Researcher: The target is a bacterial YcfA family protein: MSPRLPNITAKEAASAFAKAGFKLVGQRGSHARMKNAEGVQIVIPMHTGDIKRPLLKAAIKQAGLTETEFRKLL

The starting nanobody, numbered sequentially along its chain, is: QVQLQESGGGLVQAGDSLRLSCAASGRTSSLGAMGWFRQAPGKEREFVAASTFLTRYADSVKGRFTISRNNAKNTVYLQMNSLKPEDTAVYYCVAADKDSDVEISRPSDYQYWGQGTQVTVSS

Modelled complex:
Amino acid sequence: MSPRLPNITAKEAASAFAKAGFKLVGQRGSHARMKNAEGVQIVIPMHTGDIKRPLLKAAIKQAGLTETEFRKLL
Amino acid sequence: QVQLQESGGGLVQAGDSLRLSCAASGRTSSLGAMGWFRQAPGKEREFVAASTFLTRYADSVKGRFTISRNNAKNTVYLQMNSLKPEDTAVYYCVAADKDSDVEISRPSDYQYWGQGTQVTVSS
């Protein structure tokens, strides 16, 4: 059963969110804020290595996407 | 203290390319966001592009301009392709401390500004 998200870097996650219409709007330290045309905002911690899965899942939900929709953008 | 110095501006024809450079000196290890704003005569300063861990472009330049950054040299570049007369402006290099909370398109959130370099695009 493989509905699971792959392990990905923060930059790969940001790229997928960009395909979903999110743009960089702010930065503090390692935390990037992205927003879409509807005003939905997400935060991506831009640390080295893979983004922790609970953080990635939370960002996907905050973006208004299902994990299936998000995987198609990778 | 951080100082920013732009270079690469000039007079070109519509359709030409230019590459702007901005060298940062001083306490550059404190820098986070770097980017470019521009100001045409009689207009407000306009966001052009920014580089943090990610990049952001103004809609008017997306697809034509590319920001890049060499952190080892503390230098940011703006490659400007397919220049139009509407791109005529003074281009300012900007930077913010990494601990600052920066809204990317807000000029007042950037602590450091260069003196500007003129780009003039004739038809």

Where does it sit?

Modeller: On the target's strand residues K23 to R28, A32 and R33, with nearby loops and the helix carrying A14. The binder's CDR2 lies against target K23, L24 and M46, while CDR3 makes backbone hydrogen bonds along V25 to G29. Every structure and effect here is a prediction, and none comes from measurement.

Researcher: What about F53R+L54K in CDR2? F53 rests on target S30 and M46, and L54 on A14, L24 and M46.

Modeller: The pair is expected to reduce affinity sharply, and no reliable pose emerges. Charged side chains probably suit this largely nonpolar patch poorly.

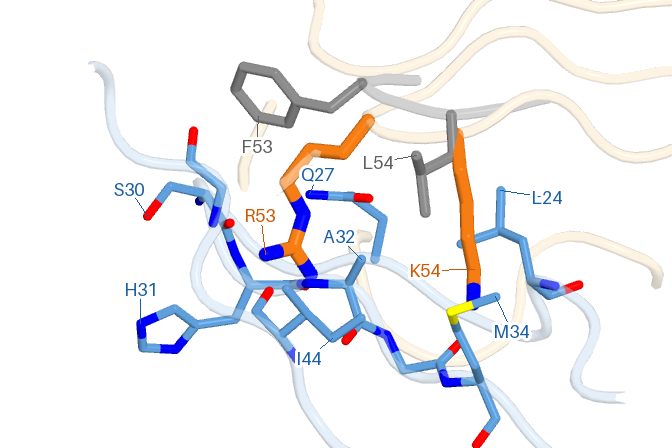
F53R+L54K overlaid on the earlier pose near target L24, S30 and M46, with old side chains gray, new ones orange and target residues blue. Throughout, dashed lines are the polar contacts of just the one model drawn; some don't hold up in repeat predictions, and the text doesn't count them.

Researcher: And F53Q alone, replacing that ring against target S30 and M46?

Modeller: It comes out ahead in the prediction and becomes the running best. Glutamine keeps the M46 contact and hydrogen-bonds to target Q27, so a neutral amide seems to suit this partly polar spot.

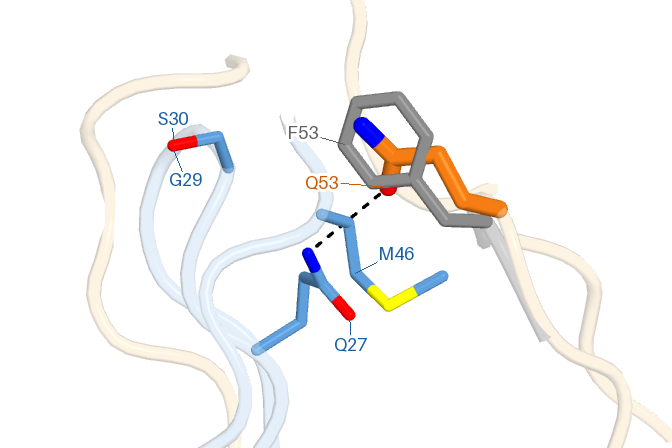
F53Q with target Q27, G29, S30 and M46.

Researcher: Next is A33F+S100G. A33 in CDR1 has no lasting target contact, and S100 in CDR3 only grazes target Q27 and R28.

Modeller: This design is expected to enhance affinity, so both substitutions carry forward. F33 reaches target L24, G26 and Q27, while G100 stays peripheral. Binder V102 gains a backbone hydrogen bond to target R33, though I104 leaves G26. The ring plausibly fills empty space, but glycine's flexibility could also contribute.

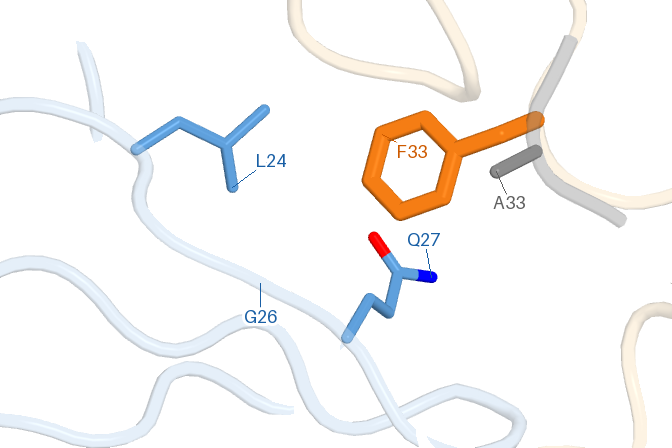
A33F with target L24, G26 and Q27.

Researcher: How does L54A+D101S fare? L54 covers target A14, L24 and M46, and D101 in CDR3 lies against R28 and forms a salt bridge with target R33.

Modeller: It comes out far behind in the prediction, without a dependable pose. Losing nonpolar bulk, the charge pairing, or both could be responsible.

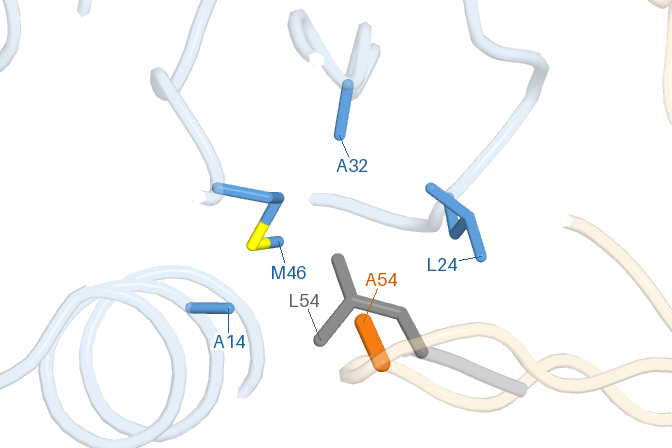
L54A with target A14, L24, A32 and M46.

Researcher: Consider T52Y+R56E in CDR2. T52 hydrogen-bonds to target Q27. R56 lies along target K23 and L24, bonding to the L24 backbone.

Modeller: Together they are expected to enhance affinity greatly, giving a new running best. Y52 packs against Q27, and E56 keeps the arginine's contacts without placing a positive charge beside K23, which probably relieves repulsion. Binder Q53 gains a bond to the target's M46 backbone, L54 reaches K11, and Y57's backbone bonds to K23. Binder F33 loses G26, and K98 loses its backbone bond to G29.

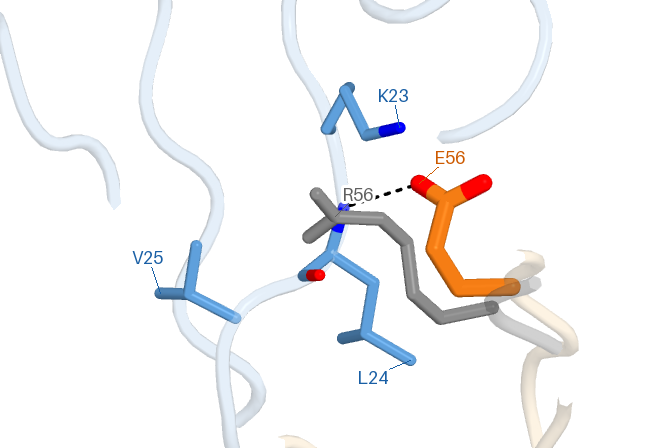
R56E with target K23, L24 and V25.

Researcher: What does Y52S do, given that the tyrosine leans on target Q27?

Modeller: Affinity is expected to fall. Serine hardly reaches Q27, suggesting that the ring's broad surface contributes.

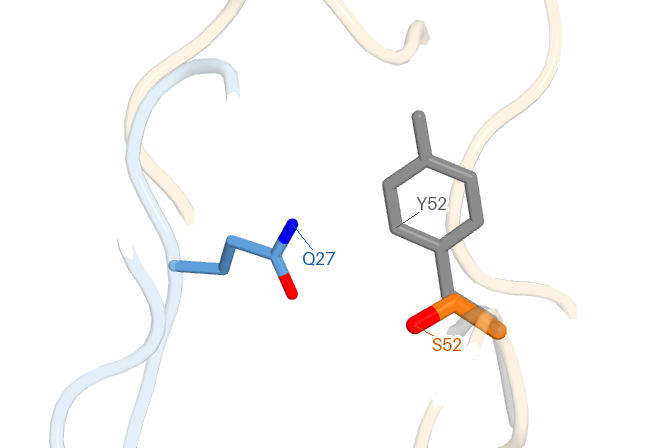
Y52S with target Q27.

Researcher: Then E56L+V102T? E56 contacts target K23 and L24, and V102 in CDR3 uses its backbone to bond to target Q27 and R33.

Modeller: The prediction puts this far behind the running best. L56 only brushes L24, and binder Y57 loses its bond to K23. T102 keeps the Q27 bond but not the one to R33. Binder I104 regains G26, but weakened contacts in both loops probably outweigh that.

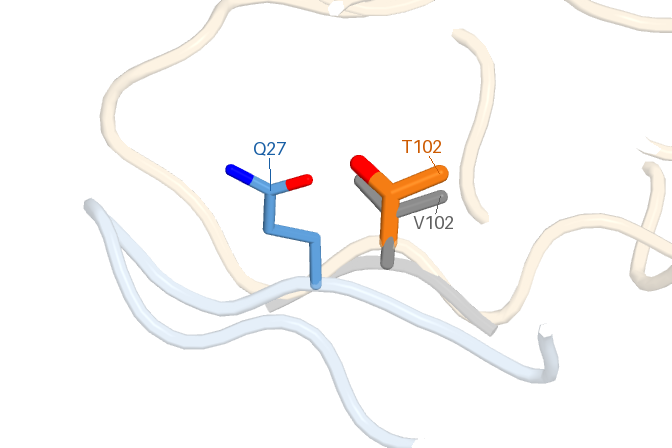
V102T with target Q27.

Researcher: Take F33I+G100Q. F33 sits on target L24 and Q27, while G100 skims Q27 to G29.

Modeller: A large reduction in affinity is expected. I33 makes no stable contact and Q100 remains marginal. Binder K98 recovers its G29 bond, but L54, Y57 and V102 lose target K11, K23 and R33, respectively. Isoleucine may lack the ring's reach, though crowding by glutamine is also possible.

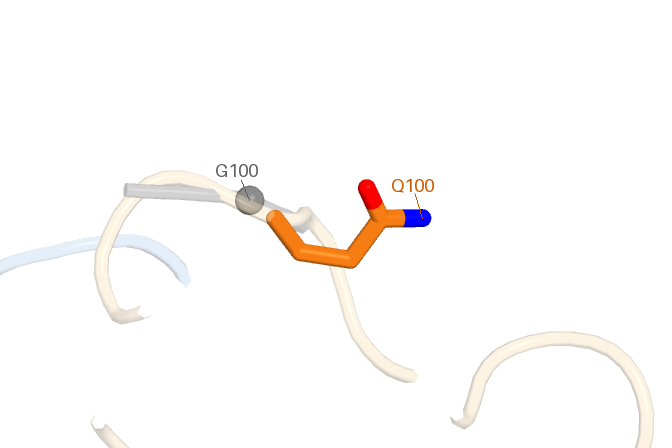
G100Q, with no target residue near enough to show.

Researcher: And Y57L in CDR2, where the backbone bonds to target K23?

Modeller: It comes out level in the prediction, and Y57 stays. Leucine preserves the bond, as makes sense for a backbone interaction.

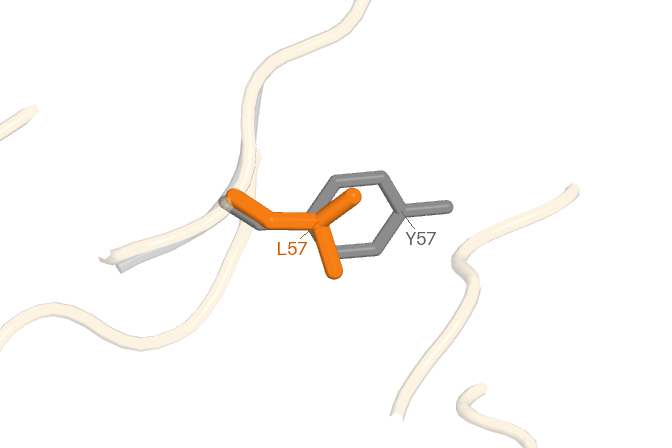
Y57L, with no target residue within drawing range.

Researcher: What of Q53F+E56K? Q53 bonds to target Q27 and the M46 backbone, and E56 lies against K23 and L24.

Modeller: This design falls far behind in the prediction. F53 contacts target M46, H47 and T48 but cannot make the amide's bonds. K56 holds only L24, binder Y57 and D59 both lose K23, and V102 loses R33. Renewed repulsion from K23 probably adds to the cost of removing glutamine.

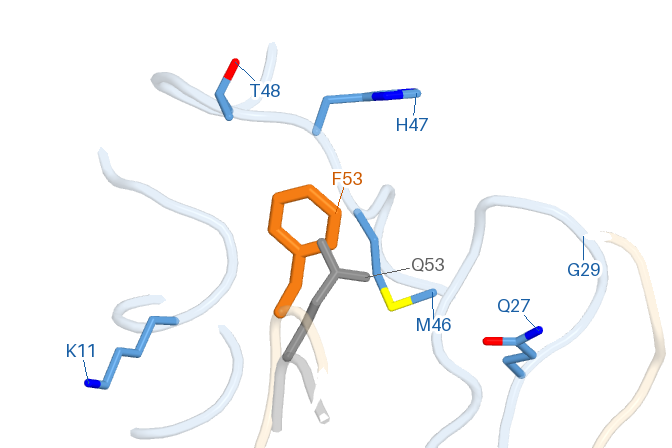
Q53F with target Q27, M46, H47 and T48.

Researcher: In CDR3, how about E103F+I104L? E103 now only grazes target V25, G26 and R33. I104 rests on L24 and V25, with a backbone bond to V25.

Modeller: Predicted affinity is about unchanged, so neither is kept. L104 reproduces isoleucine's contacts, consistent with their similar chemistry. F103 settles against target R33 without evident gain.

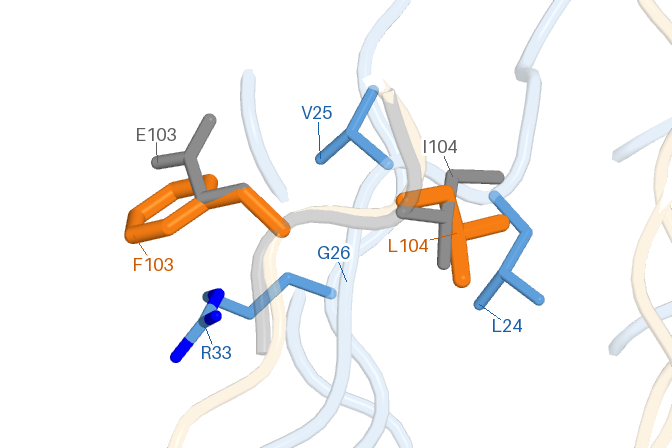
E103F+I104L with target L24, V25, G26 and R33.

Researcher: What happens with F33I+Y52V? Both rings touch target Q27, and F33 also touches L24.

Modeller: They are expected to reduce affinity substantially. I33 contacts Q27 and bonds to it through its backbone, while V52 moves onto target L24 and M46. Binder Q53 loses its Q27 bond, and L54 trades K11 and M46 for M34. Despite some new backbone bonds, the smaller side chains seem to let the interface slip into a poorer arrangement.

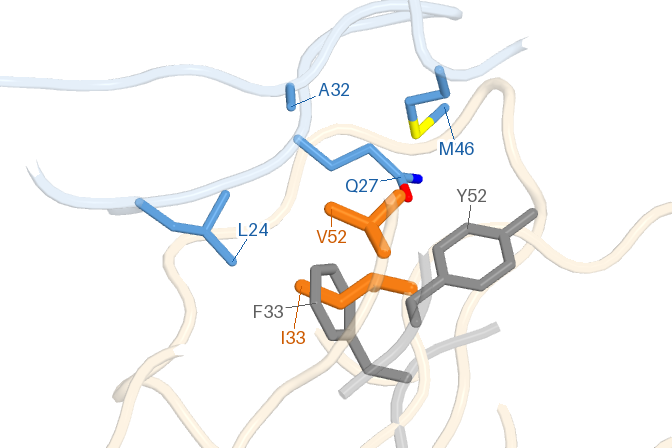
F33I+Y52V with target L24, Q27, A32 and M46.

Researcher: And Y52I alone, at that same contact with target Q27?

Modeller: It comes out behind in the prediction. Isoleucine still touches Q27, but binder Q53 loses its M46 backbone bond and I104 loses L24. Tyrosine's shape may help position the rest of the interface.

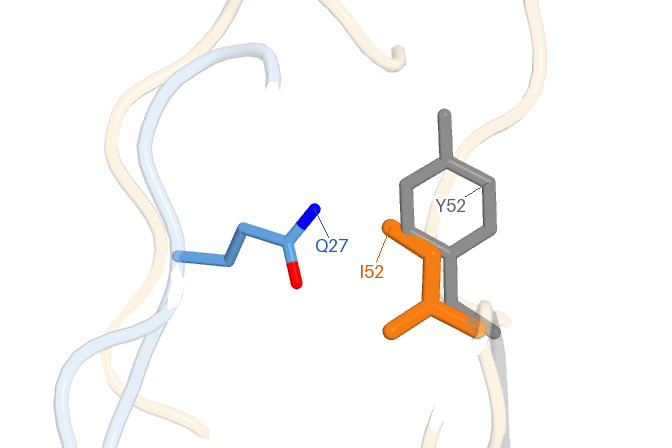
Y52I with target Q27.

Researcher: Next, Q53L+L54E. Q53 bonds to target Q27 and M46, and L54 nestles among K11, A14, L24 and M46.

Modeller: Expected affinity drops steeply. L53 contacts target A14 and M46 without hydrogen bonds, and E54 lies among A14, A18 and L24, probably an unfavorable setting for a charge. The pose shifts too: binder Y52 swaps Q27 for M46, and D101 loses its salt bridge.

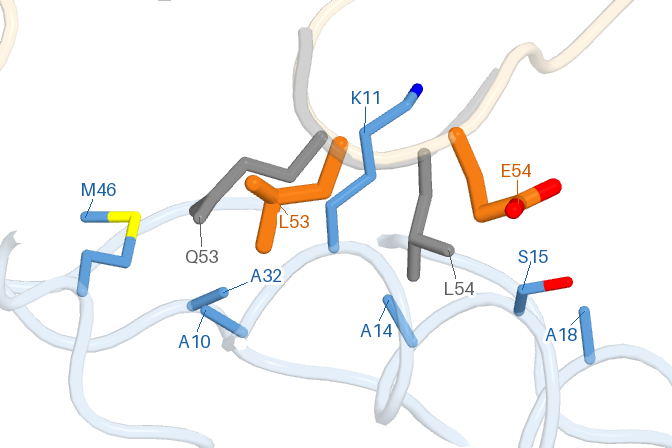
Q53L+L54E with target K11, A14, A18 and M46, the old binder overlaid on the new pose.

Researcher: What about V102Y, whose position supplies backbone bonds to target Q27 and R33?

Modeller: It is expected to reduce affinity. Both bonds survive, so the contacts leave the decline unexplained.

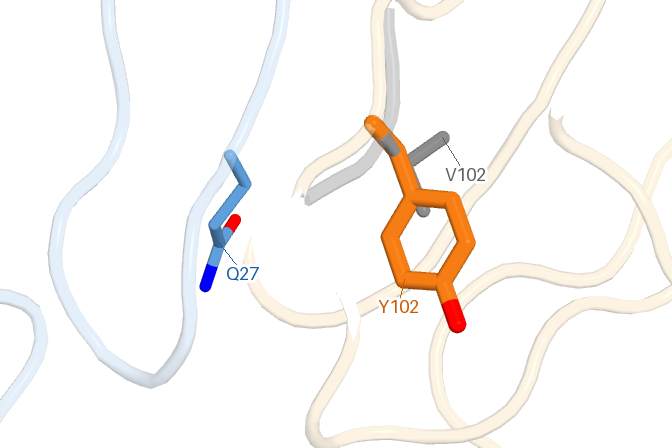
V102Y with target Q27.

Researcher: And D59N in CDR2, where aspartate forms a salt bridge with target K23?

Modeller: The prediction shows no real difference, and D59 stays. Asparagine hydrogen-bonds to K23, so a neutral partner appears sufficient.

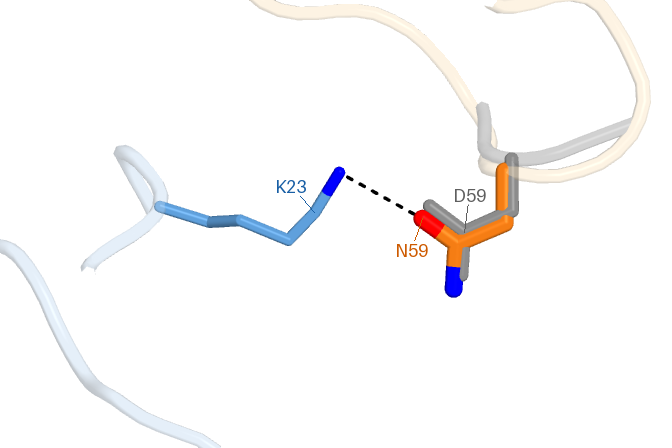
D59N with target K23.

Researcher: Which design is best overall?

Modeller: The one carrying A33F+T52Y+F53Q+R56E+S100G, which comes out far ahead of the start in the prediction, with a confidently modelled interface: QVQLQESGGGLVQAGDSLRLSCAASGRTSSLGFMGWFRQAPGKEREFVAASYQLTEYADSVKGRFTISRNNAKNTVYLQMNSLKPEDTAVYYCVAADKDGDVEISRPSDYQYWGQGTQVTVSS

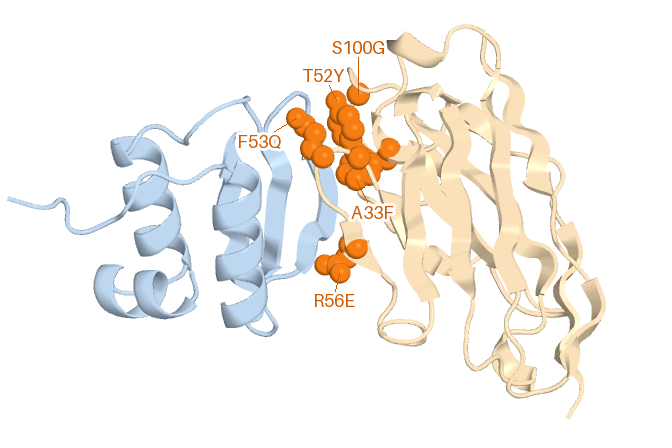
The final complex, with the target pale blue, the binder pale orange and the substituted side chains as orange spheres.

Researcher: So what does this target want from a binder?

Modeller: The predictions favor aromatic rings at binder positions 33 and 52 against target Q27, glutamine at 53 bonding to Q27 and the M46 backbone, and leucine at 54 on the A14, L24 and M46 patch. Near target K23, they favor glutamate at 56 and aspartate or asparagine at 59. In CDR3, they favor keeping D101 paired with target R33, valine at 102, and isoleucine or leucine at 104, with backbone bonds to the target strand. Positions 57 and 103 appear more tolerant.

They disfavor smaller side chains at 52 and tyrosine at 102. Shrinking 33, shrinking or charging 54, and making 56 positive also look unfavorable, though that evidence comes only from paired substitutions.